# Mutating a nanobody against a sigma factor-like DNA-binding protein

The target is a sigma factor-like helix-turn-helix DNA-binding protein from Phascolarctobacterium succinatutens.

Target sequence: MDKNQLKAILRSDWSLDEEIQSYKERIVVSRARAEKNTPHYGPQTGGGGDGKRMENDVISVLDEESYLLELIDKRQRELRKVIGYIELLPKSPMRAVLHKRYINYHTFEQIAAELHYSWQNVHRLHSKALDYILHEVNKGNT

Starting nanobody, numbered sequentially along the chain: EVQLVESGGGVVQPGGSLRLSCVASRIGYRINNMAWYRQTPGNQRDWLATITRKGKAFYADSVKGRFTVSRDNAKNTVYLQMNSLRPEDTALYYCRDDKFEYWGQGTLVTVSS

All structures and changes in binding described here are computed, not measured.

## Trial 1: F58Y

F58Y modifies the binder's CDR2, and predicted affinity holds about steady. Either ring lies against target E109, Q110 and A113, so the added hydroxyl seems to offer nothing. The starting design remains the parent.

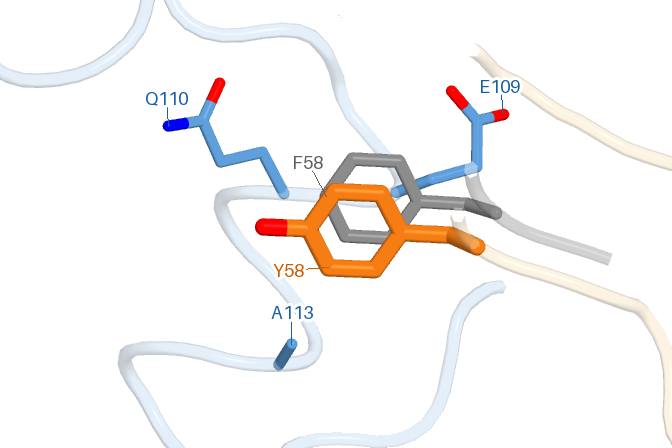
F58Y beside target E109, Q110 and A113, with the old side chain gray, the new one orange and target residues blue. Only one of the repeated predictions is pictured each time, with dashes for its possible hydrogen bonds; a bond that most other predictions lack is treated as absent in the text.

## Trial 2: R30I, T52P, F100Y

R30I, T52P and F100Y yield a binder predicted to be looser. The original residues, one in each CDR, only graze target E25, Q110 and S15, respectively. The variant cannot be placed reliably. Proline may distort CDR2, but no mutation is isolated.

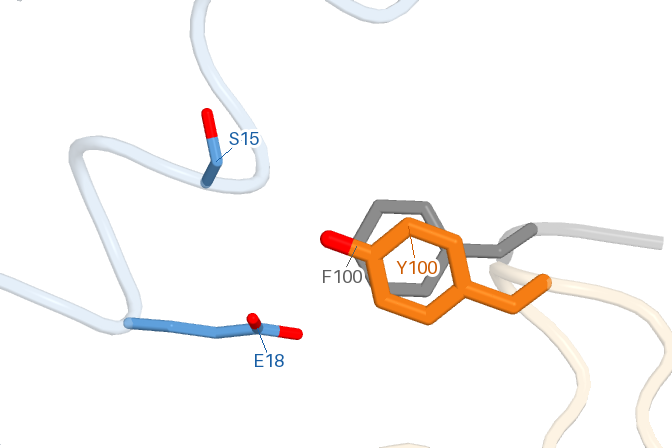
F100Y with target S15 and E18.

## Trial 3: G28L, K56R, F100M

In silico, affinity improves with G28L, K56R and F100M. Positions 28 and 56 had no stable contacts; now L28's backbone hydrogen-bonds to target S22, and R56 brushes A113. M100 rests on target S15 and E18, perhaps because a flexible chain fits the helix better than a ring. Binder K99 gains a backbone hydrogen bond to target R11, while D98 loses its own to R101. The credit cannot be divided, and all three mutations enter the parent.

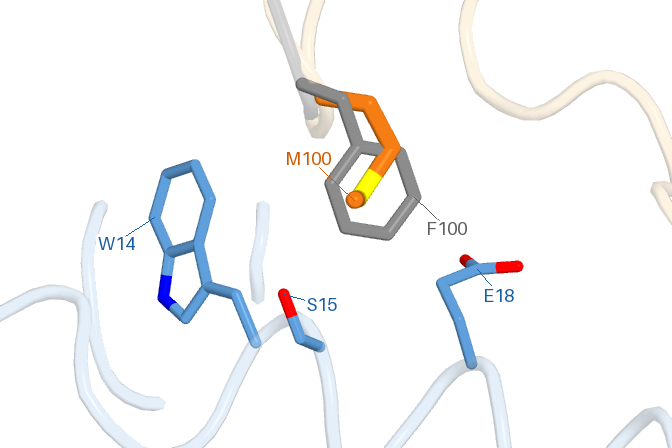
F100M with target W14, S15 and E18.

## Trial 4: F58M, K99T

With F58M and K99T, predicted affinity falls sharply, and no trustworthy pose emerges. In the parent's CDR3, K99 lies against target W14 and Y105 and forms salt bridges with D17 and E18. Threonine has neither the reach nor the charge, though losing the ring at 58 may also hurt.

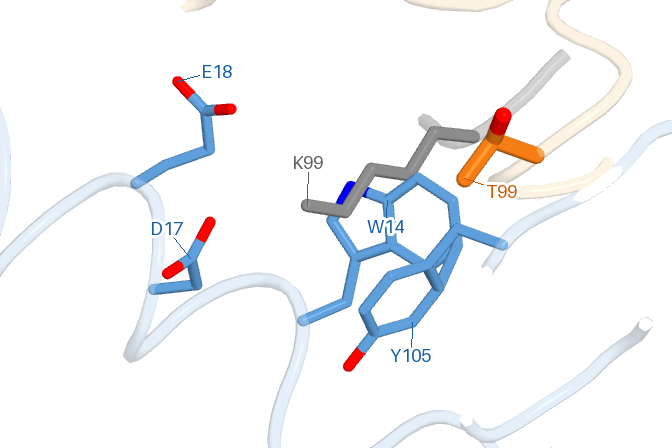
K99T with target W14, D17, E18 and Y105.

## Trial 5: L28K, N32K, D98E

L28K, N32K and D98E give a much looser binder in the model. The parent's L28 and N32 hydrogen-bond to target S22 and E18, while D98 pairs with R101 and sits on T107. Glutamate may be too long there, but the variant's placement is too uncertain to tell.

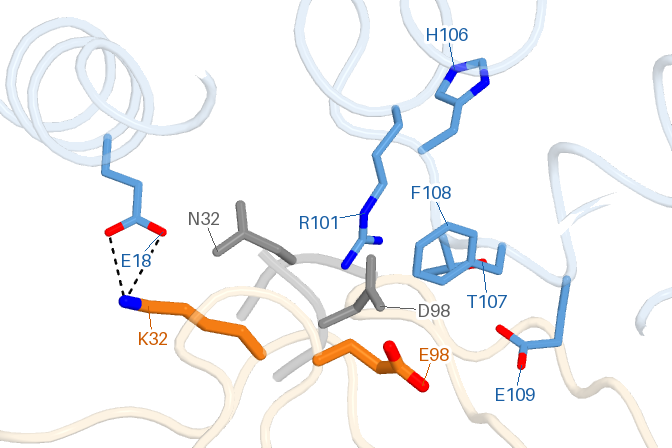
D98E and N32K with target E18, R101 and H106 through E109.

## Trial 6: R30K, T50P, F58N

Computed affinity declines steeply with R30K, T50P and F58N, leaving no dependable pose. The parent's R30 forms a salt bridge with target E25, and T50 touches T107 and hydrogen-bonds to E109. Proline lacks that hydroxyl and may disrupt the strand, while asparagine cannot supply F58's broad face.

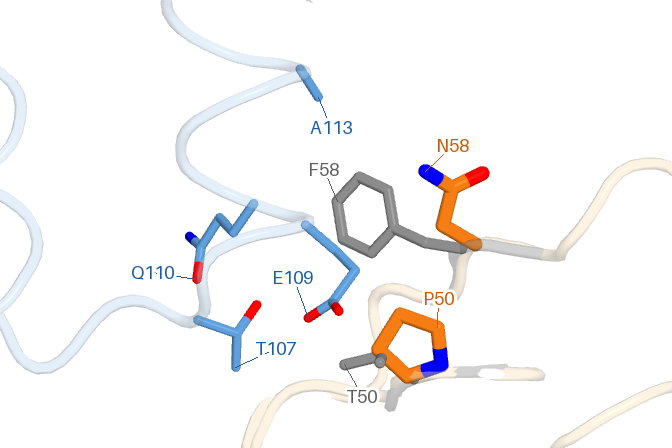
F58N and T50P with target T107, E109, Q110 and A113.

## Trial 7: D98N, K99R

D98N and K99R alter CDR3, and predicted affinity drops far below the parent's. There is no credible pose to inspect. Asparagine removes the charge that pairs with target R101, and arginine, though still positive, may fit poorly beside W14 and Y105. Either could be responsible.

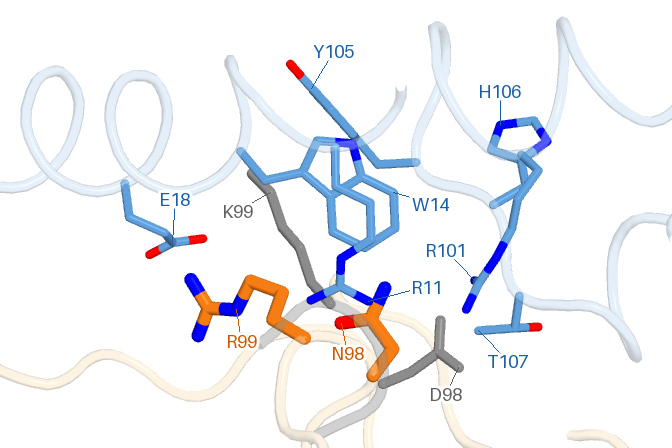
K99R and D98N with target R11, W14, E18, R101 and Y105 through T107.

## Trial 8: T52V

T52V alone yields a far looser predicted binder, with no settled placement. T52 merely skims target Q110, so its contacts do not explain this. Valine is nearly the same shape, which suggests the hydroxyl matters, possibly in supporting CDR2.

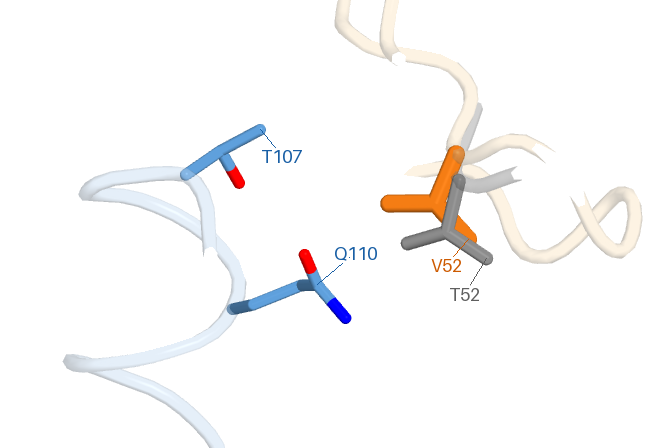
T52V with target T107 and Q110.

## Trial 9: E101D

In silico, E101D improves affinity over the parent. Binder E101, in CDR3, leans on target R11 and forms a salt bridge with it, whereas the shorter aspartate hardly reaches it. The contacts do not account for the gain, but that bridge is evidently dispensable. D101 is carried forward.

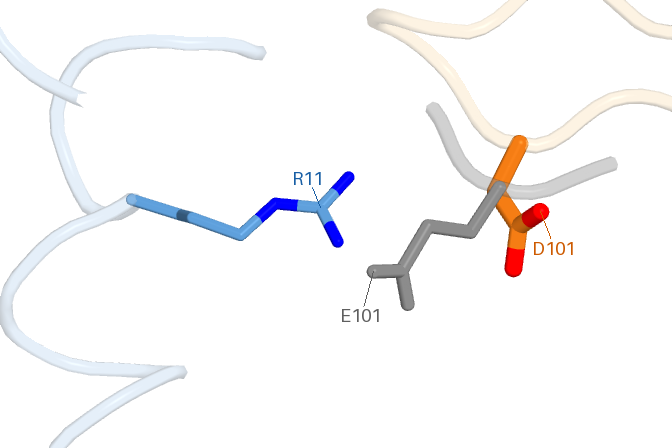
E101D with target R11.

## Trial 10: R53E, D98E

With R53E and D98E, predicted affinity falls heavily. The binder adopts a different pose, in which neither glutamate holds a contact. R53's salt bridge to target E18 is gone, as are D98's contacts with R101 and T107. This trial alone cannot separate the two losses.

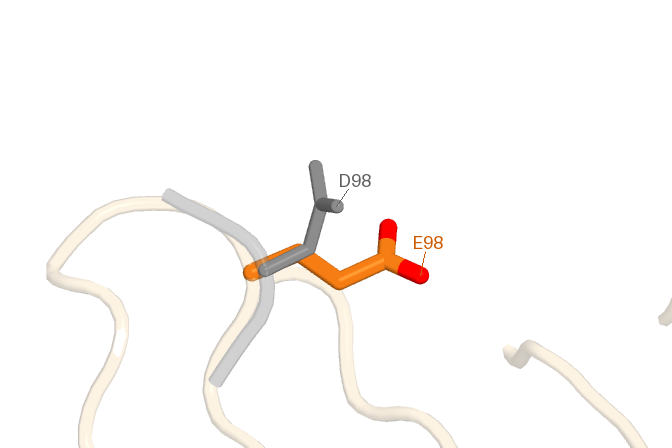
D98E, with no target residue close enough to be drawn.

## Trial 11: N32R, R53E

N32R and R53E produce a binder predicted to be tighter. In CDR1, N32's hydrogen bond to target E18 gives way to R32's salt bridges with both D17 and E18. E53 surrenders its predecessor's bridge to E18, and binder K99 gains a hydrogen bond to target W14's backbone.

Plausibly, the acidic patch is better served from position 32. Since R53E is tolerated here, suspicion for trial 10 shifts toward D98E, although R32 may simply be compensating. Both mutations join the parent.

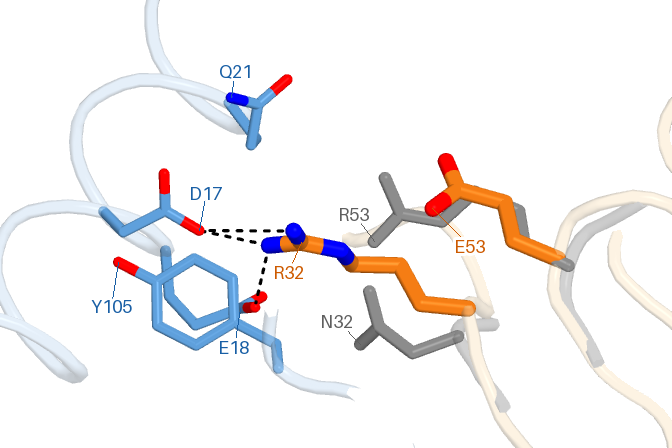
N32R and R53E with target D17, E18, Q21 and Y105.

## Trial 12: T52K

Modelled affinity declines severely with T52K, and the variant finds no convincing pose. T52 now nestles against target Q110. Long, charged lysine fares as badly as valine, consistent with a need for a small hydroxyl-bearing residue.

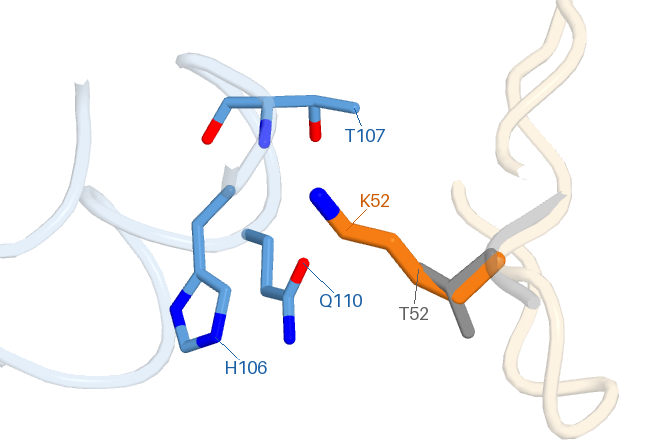
T52K with target H106, T107 and Q110.

## Trial 13: R30S

R30S modifies CDR1, and predicted affinity falls. Arginine lies along target E25, whereas serine hydrogen-bonds to it. Binder L28 regains its backbone bond to target S22, but K99 loses its bond to W14's backbone. A long, positive side chain may suit this acidic spot better.

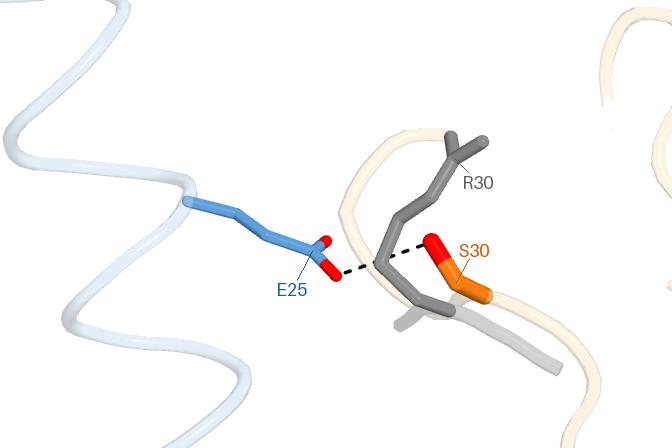
R30S with target E25.

## Trial 14: K99L

K99L yields a looser predicted binder. Leucine packs against target R11, W14, R101 and Y102 but forfeits lysine's hydrogen bonds and its salt bridges to D17 and E18. Elsewhere, binder R30 bridges to target E25, R32 meets W14 and T50 hydrogen-bonds to E109, while L28 leaves E25 and R26. Hydrophobic contact apparently cannot replace lysine's combination of slim chain and charged tip.

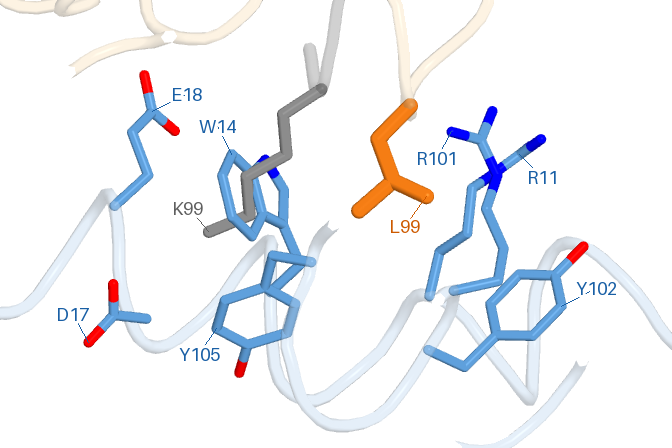
K99L with target R11, W14, D17, E18, R101, Y102 and Y105.

## Trial 15: Y29M, R30K, R56Y

In silico, affinity declines greatly with Y29M, R30K and R56Y, and the pose is unresolved. The parent's Y29 and R56 only brush target E18 and A113, and R30 rests on E25. These modest contacts do not explain so large a loss.

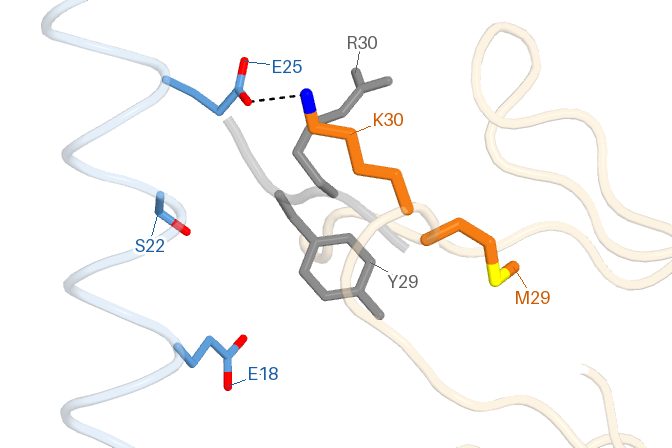
R30K and Y29M with target E18, S22 and E25.

## Trial 16: R32Q, N33S, M100P

With R32Q, N33S and M100P, predicted affinity plunges, and no reliable complex forms. Glutamine lacks the charge for target D17 and E18, serine may fall short of the Y105 backbone that N33 hydrogen-bonds to, and proline may bend CDR3 away from S15 and E18. Their shares are unknown.

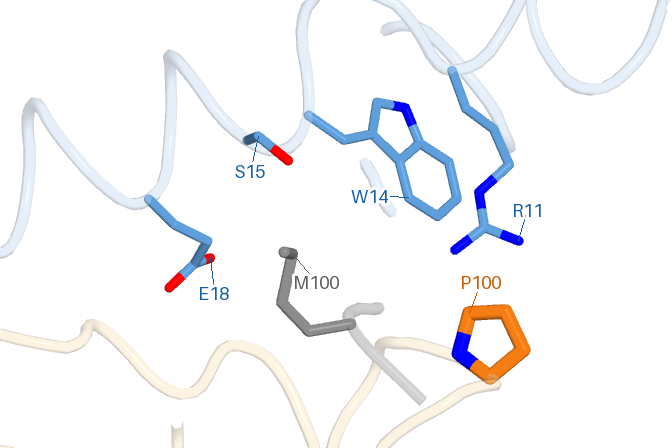
M100P with target R11, W14, S15 and E18.

## What the target wants

The best design comes from trial 11 and carries G28L, N32R, R53E, K56R, F100M and E101D. Its predicted binding is far better than the start's, though the modelled interface is only moderately certain.

Final sequence: EVQLVESGGGVVQPGGSLRLSCVASRILYRIRNMAWYRQTPGNQRDWLATITEKGRAFYADSVKGRFTVSRDNAKNTVYLQMNSLRPEDTALYYCRDDKMDYWGQGTLVTVSS

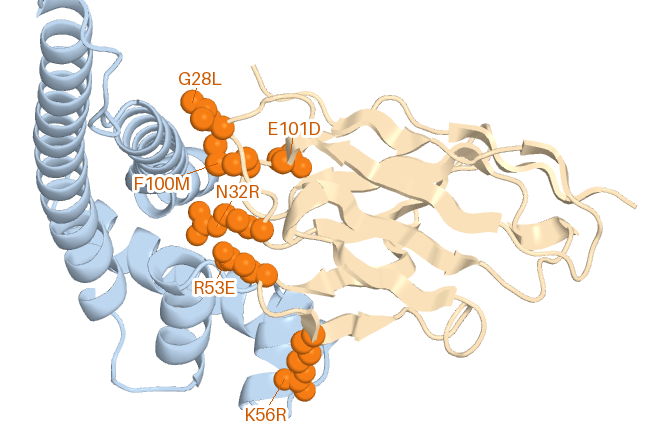
The final complex, with the target pale blue, the binder pale orange and the mutated side chains as orange spheres.

The predictions favor positive charge facing target D17 and E18, supplied by binder R32 and K99, whose chain also packs against W14 and Y105. Beside them, they favor a short acid, D98, facing target R101. Along the same acidic helix, binder M100 covers S15 and E18, R30 meets E25, and L28 rests on E25 and R26, though L28 and M100 only ever arrive together.

Across target Y105 to A113, the favored designs keep small polar residues at binder positions 33, 50 and 52, with aromatic W47 and F58 against E109; tyrosine serves about as well at 58.

The clearest things to avoid are replacing T52, trading K99 for leucine and shortening R30 to serine. Prolines and changes to D98 also fare badly, but only in combinations. Not every salt bridge needs saving: predicted binding improves as those from binder positions 53 and 101 are given up.